# Shaping a nanobody interface against FlgN

The target is the flagellar protein FlgN from Desulfurella: MQEQLECIFQNIIAFYNELIEITKKETNCLTYIAVDDLETTIKHKKVVLQKLTANIRHLGELLKQEDKEKFSNYINTIKELSKKLEIQNQINAQIAQQHIAFSQSLIDLYSSFKKISQTYDKRSLIRYKSENNIRG

The starting binder is a 120-residue nanobody: QVQLQESGGGLVQPGGSLRLSCAASGLTSNILEMSWYRQAPGKERELVATTQAYTDYTQYADSVKGRFTISRDNAKNTVSLQMNSLKPEDTAVYYCNLEEVRDGRFYHYWGQGTQVTVSS

Predicted structure:
Amino acid sequence: MQEQLECIFQNIIAFYNELIEITKKETNCLTYIAVDDLETTIKHKKVVLQKLTANIRHLGELLKQEDKEKFSNYINTIKELSKKLEIQNQINAQIAQQHIAFSQSLIDLYSSFKKISQTYDKRSLIRYKSENNIRG
Amino acid sequence: QVQLQESGGGLVQPGGSLRLSCAASGLTSNILEMSWYRQAPGKERELVATTQAYTDYTQYADSVKGRFTISRDNAKNTVSLQMNSLKPEDTAVYYCNLEEVRDGRFYHYWGQGTQVTVSS
């Protein structure tokens, strides 16, 4: 039982370490807009998260209240890793939001240029019609 | 030293079945996962199925889901892959992989592979 619990804690720590590394790779993909690498990285992240969740569920089935003091170092390490992952996830969310906002600003700008060009073209057609009617 | 012994490969007709087995010896620490990978000629090695020690986690490649079943015997440190309804596309060298965790890090070990050929 105690050896089983220690193995489960070690598994969870290993998956958190892997998730942190994957999330750092995600940051790089977001920074350089490497879309194909980002998709692959997110798929990998989802798989590792599923594995982590399975081990956390297994831990919850076996861990008793009196065991929590015996394994406090593992629990504290996991809490620290969870906070580190959360911070990195928040950074990635901010980078993604900034790219979306910048892209929307560019779309709005080019749309206004297209509207200006279309309006100018309409003015040319209206002037042509007006000149022909006046000449008449 | 960790050693992986694969068995059960061979030649089979389409629609047939094979059962692969992999036994691990020389283990010194926590086994996390046992998996099967395959590599067809000219292609990259791909995951076929994985199972974890002591959890309900199991994963299959989409191309084998419903046809292949991974199982393990924790007492013998053995993983098996039951392959049913075999197709020519399943032809590949099948590799056993063992993932071990030490000090919060993963270590991987590979078998030598066993050939599976699906042909009329």
């Amino acid at each position: 039982m105690q050896e089983q619990l220690e193995c489960i804690f070690q598994n969870i720590i290993a998956f958190y370490n892997e998730l942190i590394e994957i999330t750092k790779k995600e940051t790089n993909c977001l920074t350089y807009i490497a879309v194909d690498d980002l998709e692959t990285t997110i798929k990998h992240k989802k798989v590792v998260l599923q594995k982590l969740t399975a081990n956390i569920r297994h831990l919850g089935e076996l861990l008793k209240q009196e065991d929590k003091e015996k394994f406090s170092n593992y629990i504290n390490t996991i809490k620290e890793l969870s906070k580190k992952l959360e911070i990195q996830n928040q950074i990635n969310a901010q980078i993604a939001q900034q790219h979306i906002a910048f892209s929307q600003s560019l779309i709005d700008l080019y749309s206004s240029f297209k509207k200006i060009s279309q309006t100018y073209d309409k003015r040319s057609l209206i002037r042509y019609k007006s000149e022909n009617n006046i000449r008449g | 030293q960790v050693q992986l012994q694969e068995s059960g490969g061979g030649l089979v007709q389409p629609g047939g079945s094979l059962r692969l087995s992999c036994a691990a010896s020389g283990l010194t620490s926590n086994i996390l996962e046992m998996s099967w990978y395959r590599q067809a000629p000219g292609k990259e090695r791909e995951l076929v199925a994985t199972t974890q020690a002591y959890t309900d986690y199991t994963q299959y490649a989409d191309s084998v889901k419903g046809r292949f079943t991974i199982s393990r015997d924790n007492a013998k440190n053995t993983v098996s892959l039951q392959m049913n309804s075999l197709k020519p596309e399943d032809t590949a060298v099948y590799y056993c992989n063992l993932e071990e965790v030490r000090d919060g890090r993963f270590y991987h070990y590979w078998g030598q592979g066993t050939q599976v050929t699906v042909s009329s």

The site is helical. The binder's CDR1 loop meets target Cys7, Asn11 and Phe15, CDR2 lies along target residues from Gln50 to His58, and CDR3 covers the surface around target Ala14. Numbering is sequential along each chain and follows no antibody scheme.

No experimental data stand behind these structures and outcomes; all are predictions. Each variant is made from, and compared with, the best design so far, called the baseline.

## CDR2 and its neighbouring loops

Variant 1, Tyr54Leu + Tyr57Glu + Val101Ile, greatly weakens predicted affinity. In the baseline, binder Tyr54 makes a backbone hydrogen bond to target His58, Tyr57 rests against target Gln50 and Lys51, and Val101 touches target Gln10 and Ala14. The variant cannot be placed reliably. Losing two aromatic rings may be costly, but no single change can be blamed.

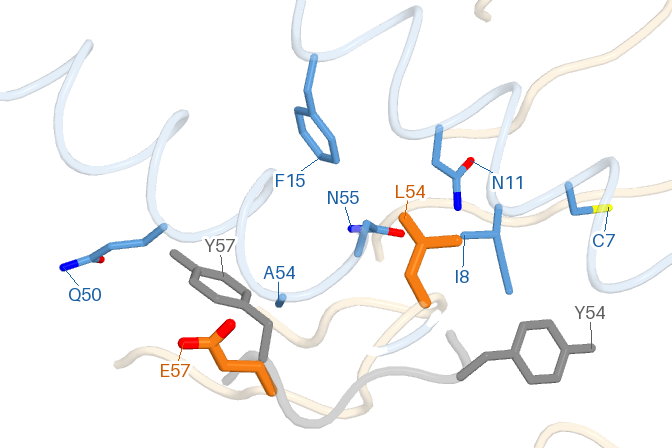
Tyr54Leu + Tyr57Glu laid onto the baseline pose near target Cys7, Ile8, Gln50 and Ala54, with old side chains gray, new ones orange and target residues blue. Only one of the repeated predictions is pictured each time, with dashes for its possible hydrogen bonds; some don't hold up in repeat predictions, and the text doesn't count them.

According to the model, variant 2, Thr55Ser, decreases binding. Binder Thr55 sits against target Ala54, Asn55 and His58. Serine keeps the hydroxyl but lacks the methyl group, which may support packing in this particular background, although the variant gives no dependable pose to check.

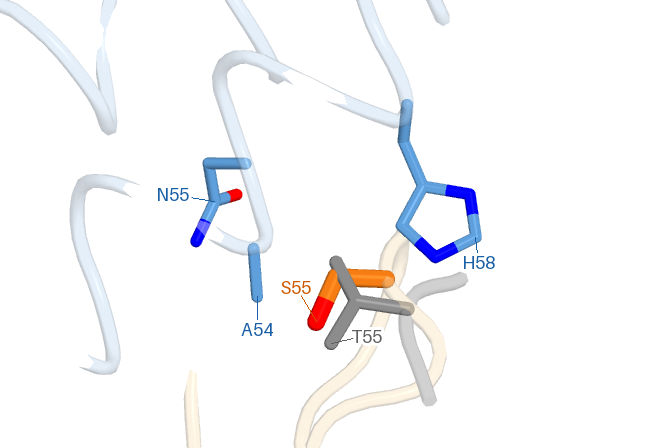
Thr55Ser beside target Ala54, Asn55 and His58.

Variant 3, Thr55Pro + Tyr57Asn, performs worse than the baseline in the prediction. Both original residues lie on the target helix that carries Lys51 and Asn55. Proline restricts the backbone and asparagine offers much less surface than tyrosine, so either could unsettle CDR2. The new contacts are uncertain.

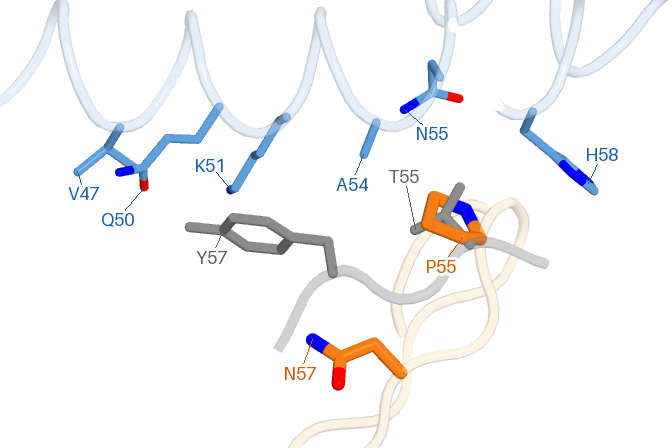
Thr55Pro + Tyr57Asn with target Gln50, Lys51, Ala54, Asn55 and His58.

After Leu32Val + Tyr57Val, variant 4 is expected to lose affinity. Valine shortens the reach of binder position 32 toward target Asn11 and Phe15, and removes the ring that position 57 lays against target Gln50 and Lys51. No trustworthy pose emerges, and the two effects cannot be separated.

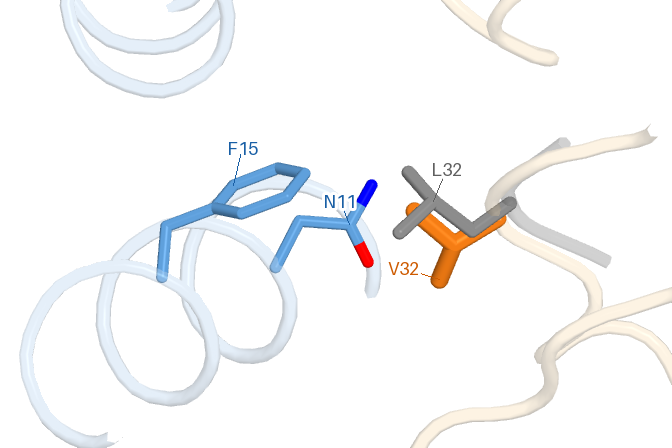
Leu32Val next to target Asn11 and Phe15.

From what the model says, variant 5, Thr55Asp + Phe106Trp, likely diminishes binding sharply. Aspartate brings a charge to the contact with target Ala54, Asn55 and His58, while tryptophan enlarges a ring already seated on target Ala14, Phe15 and Glu18. Charge burial and crowding are both plausible, but the binder's placement is unresolved. The starting design remains the baseline.

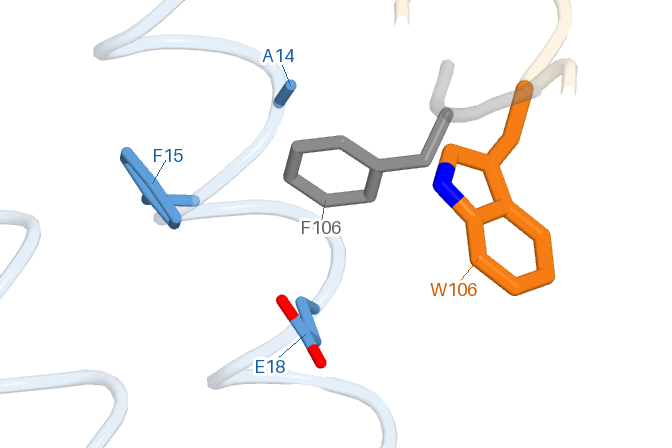
Phe106Trp laid onto the baseline pose by target Ala14, Phe15 and Glu18.

## Around target Asn11 and Lys51

Variant 6, Leu32Val + Val101Asn, improves predicted affinity. Binder Val32 keeps the contact with target Phe15 but gives up Asn11. Binder Asn101 trades valine's packing on target Gln10 and Ala14 for hydrogen bonds to the Gln10 backbone and to Asn11. Binder Tyr54 also settles against target Gln4, Cys7 and Ile8. An amide seems well matched to the polar groups facing position 101, although neither change is tested alone. Both are carried forward.

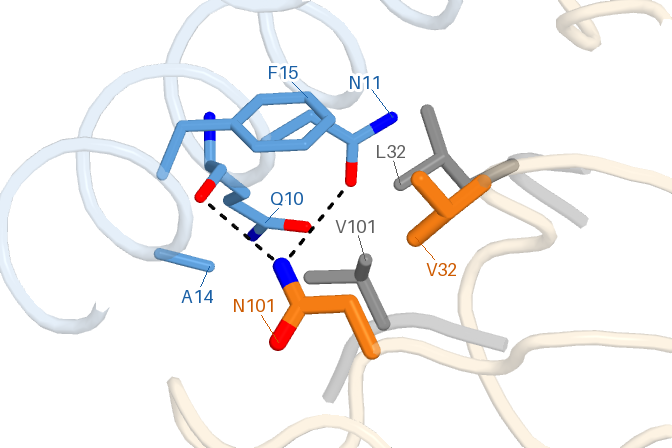
Leu32Val + Val101Asn among target Gln10, Asn11, Ala14 and Phe15.

In the model, variant 7, Ala53Gln + Tyr57Leu + Asn101Pro, greatly decreases binding. Binder Ala53 has no lasting target contact, whereas Tyr57 lies across target Gln50, Lys51 and Ala54. Leucine would cover less of that surface, and proline has no side-chain amide to offer target Gln10 and Asn11. These remain inferences, since the variant has no reliable pose.

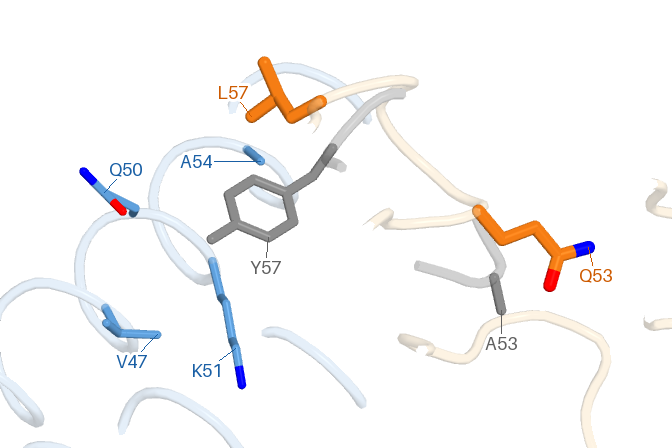
Ala53Gln + Tyr57Leu with target Val47, Gln50, Lys51 and Ala54.

Variant 8, Ile31Tyr + Glu33Phe + Tyr54Phe, is computed to perform worse than the baseline. Binder Ile31 only grazes target Asn11, but Tyr31 covers target Gln4, Cys7, Ile8 and His58, hydrogen bonding to the histidine. Binder Tyr54 previously engaged those same residues, and Phe54 now has no stable contact. Binder Phe33 replaces the salt bridge to target Lys51 with packing on Phe15 and Lys51.

The pose shifts: binder Glu99 pairs with target Lys51, Thr55 leaves target Ala54 and Asn55, and Phe106 leaves target Glu18. The new contacts apparently fail to repay those displaced.

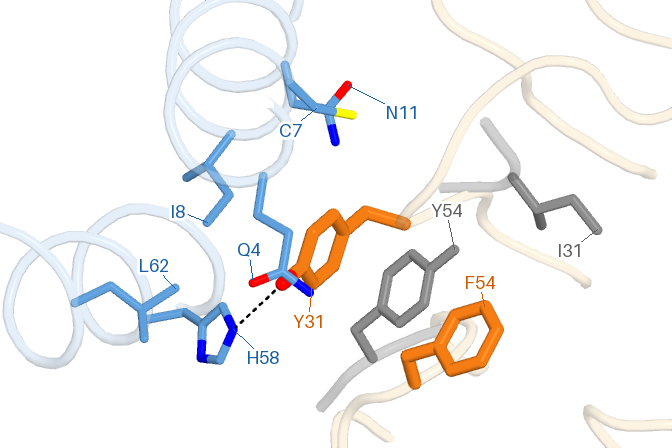
Ile31Tyr + Tyr54Phe, with the old binder laid onto the new pose, near target Gln4, Cys7, Ile8 and His58.

## CDR3 and the flanking CDR2 positions

With Thr55Ser + Gly104Tyr, variant 9 shows a large predicted loss in affinity. In the baseline, binder Thr55 meets target Ala54 and Asn55, and Gly104 just brushes target Ala14 and Asn17. The variant trims one side chain and replaces a flexible glycine with a bulky ring, but its placement is too uncertain to show which matters.

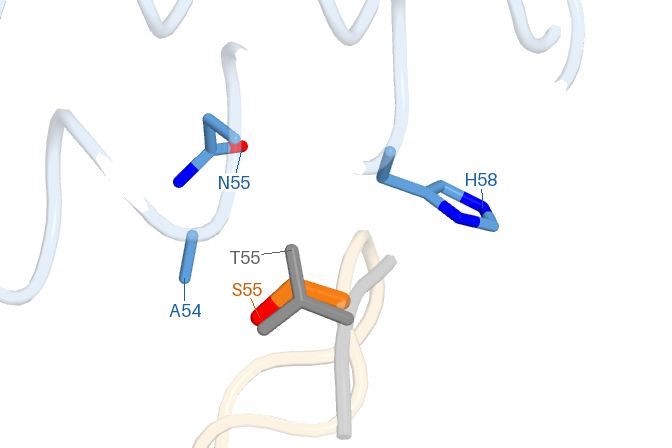
Thr55Ser laid onto the baseline pose beside target Ala54, Asn55 and His58.

The model suggests that variant 10, Thr58Ile + Gly104Tyr, greatly diminishes binding. Binder Thr58 has no persistent target contact and Gly104 only a glancing one. With no credible new pose, the contacts do not explain the loss.

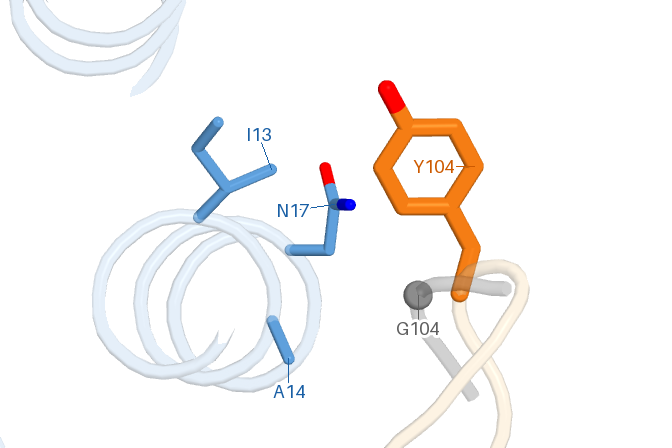
Gly104Tyr laid onto the baseline pose near target Ile13, Ala14 and Asn17.

Variant 11, Asp103Asn + Gly104Tyr, improves predicted affinity, and both changes enter the baseline. Where glycine hardly reached the target, binder Tyr104 lies against target Gln10 and Ile13 and makes a backbone hydrogen bond to Asn17. Binder position 103 loses its charge and has no steady contact before or after. Covering the hydrophobic Ile13 plausibly helps, yet the same tyrosine appears in variants 9 and 10, so any benefit seems to depend on the accompanying change.

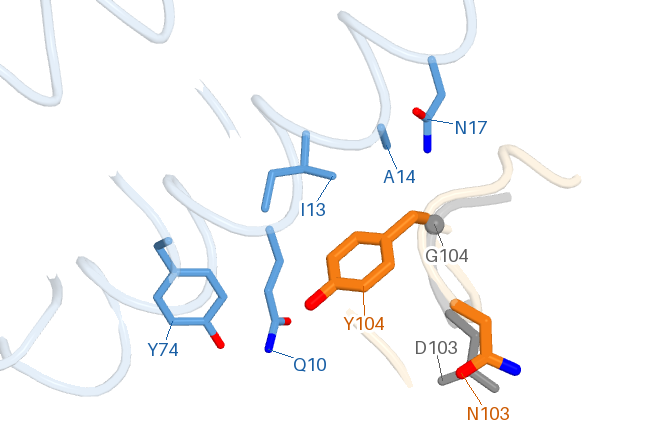
Asp103Asn + Gly104Tyr with target Gln10, Ile13, Ala14, Asn17 and Tyr74.

According to the model, variant 12, Gln59Glu + Asn101Tyr, decreases binding steeply. Binder Gln59 only skims target Val47, whereas Asn101 hydrogen bonds to the target's Gln10 backbone and Asn11. Tyrosine is probably too long to reproduce that geometry, although the pose is undetermined and the new charge may also contribute.

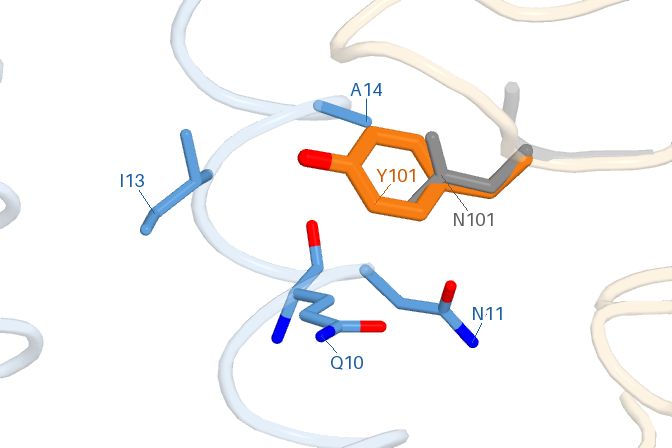
Asn101Tyr laid onto the baseline pose by target Gln10, Asn11, Ile13 and Ala14.

## The CDR2 tip and the wider interface

Variant 13, Ala53Arg, performs better than the baseline in the prediction and is kept. Neither alanine nor arginine makes a lasting target contact, though binder Val32 gains packing on target Asn11. The gain belongs to this single change, but direct contacts do not explain it. An effect on loop shape or overall charge is possible.

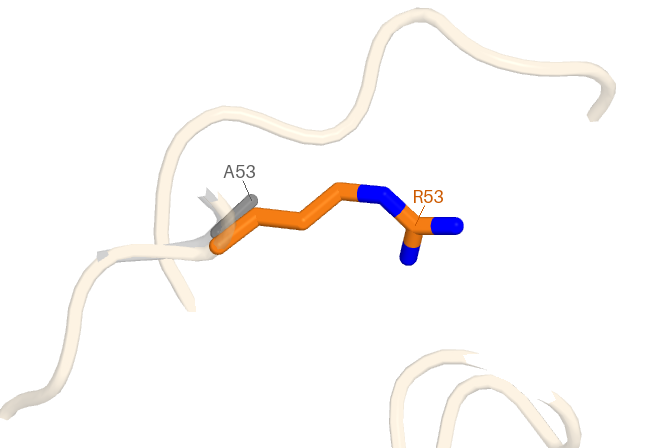
Ala53Arg, with no target residue close enough to be drawn.

After Thr55Leu + Asp56Thr, variant 14 is expected to lose affinity. Binder Leu55 gives up threonine's contacts with target Ala54 and Asn55, and binder Tyr57 loses target Gln50. Position 56 has no steady contact in either design. Leucine may be too large to sit closely on this helix.

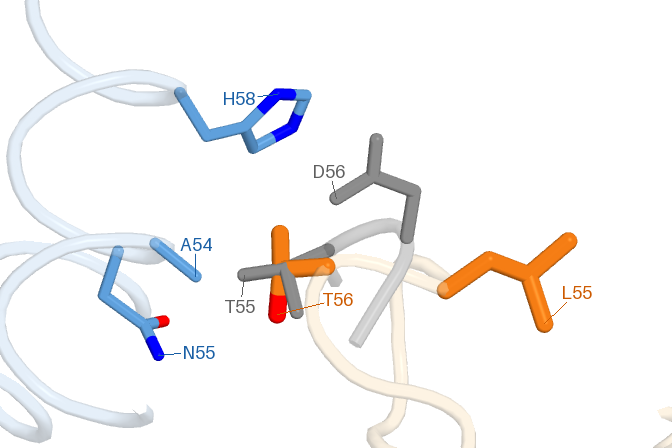
Thr55Leu + Asp56Thr near target Ala54, Asn55 and His58.

By the model's account, variant 15, Tyr54Gly + Tyr104Glu + Phe106Leu, likely diminishes binding severely. Binder Gly54 offers only a backbone hydrogen bond to target Gln4, where tyrosine covered Gln4, Cys7 and Ile8. Binder Glu104 keeps target Ile13 and Asn17 but loses Gln10, while Leu106 retains phenylalanine's partners.

The binder also moves, pairing its Glu99 with target Lys51 while pulling Thr55 off target Ala54 and Asn55, and Tyr57 off target Gln50. Removing three rings together probably sacrifices too much packing surface.

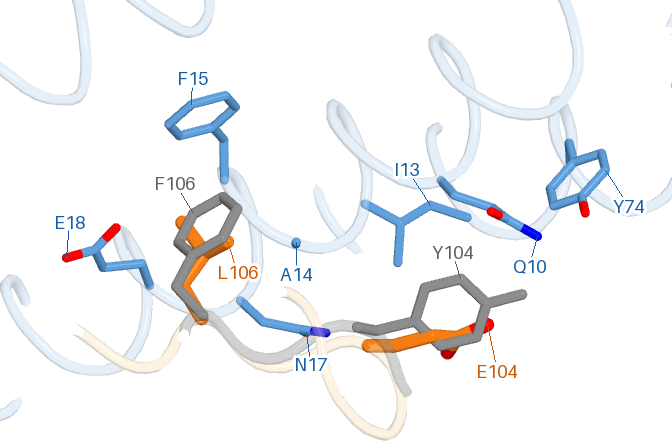
Tyr104Glu + Phe106Leu with target Gln10, Ile13, Ala14, Phe15, Asn17 and Glu18.

Variant 16, Ser29Arg + Val32Asn + Thr55Ser, improves predicted affinity, and all three changes are kept. Binder Asn32 preserves valine's packing on target Asn11 and Phe15 and adds a hydrogen bond to Asn11. Binder Ser55 still meets target Ala54 and Asn55, position 29 stays without a stable contact, and Phe106 exchanges target Glu18 for Asn11. Since Thr55Ser alone was unfavorable in variant 2, its companions or the altered background may compensate for it.

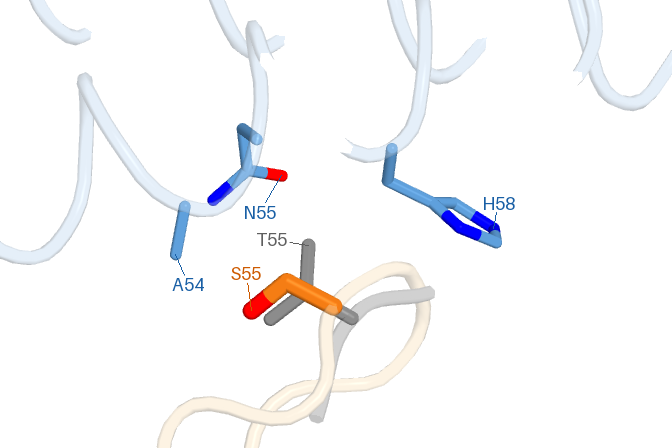
Thr55Ser with target Ala54, Asn55 and His58.

## The assembled interface

Variant 16 is the best design overall, predicted to bind far better than the start. It carries Ser29Arg + Leu32Asn + Ala53Arg + Thr55Ser + Val101Asn + Asp103Asn + Gly104Tyr, and its interface is modelled with confidence.

Its sequence is: QVQLQESGGGLVQPGGSLRLSCAASGLTRNINEMSWYRQAPGKERELVATTQRYSDYTQYADSVKGRFTISRDNAKNTVSLQMNSLKPEDTAVYYCNLEENRNYRFYHYWGQGTQVTVSS

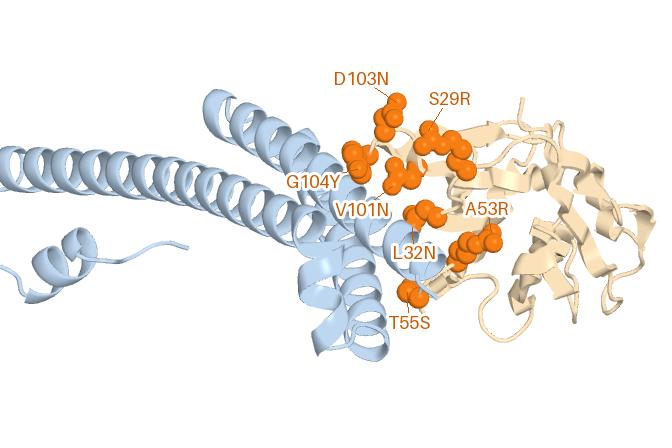
The whole final complex, with the target pale blue, the binder pale orange and side chains that differ from the start as orange spheres.

## What FlgN wants from a binder

The predictions favor compact amides around target Gln10 and Asn11, supplied by binder Asn30, Asn32 and Asn101. Aromatic rings provide broad packing: binder Tyr54 on target Gln4, Cys7 and Ile8; Tyr57 on target Gln50 and Lys51; Tyr104, favorable here only alongside Asn103, on target Gln10 and Ile13; and Phe106 on target Asn11, Ala14 and Phe15.

Binder position 55 suits a small hydroxyl side chain, threonine or, in some backgrounds, serine, while binder Gln52 hydrogen bonds to target Asn55. Binder Glu33, Asp56 and Arg105 form modelled salt bridges with target Lys51, Arg57 and Glu21, respectively. Arginine is also favored at binder position 53 despite lacking a direct partner.

The predictions discourage replacing binder Tyr54 or Tyr57, putting proline, aspartate or leucine at 55, and putting proline or tyrosine at 101. Each of these cautions comes from combined changes, so the cost of any one remains uncertain.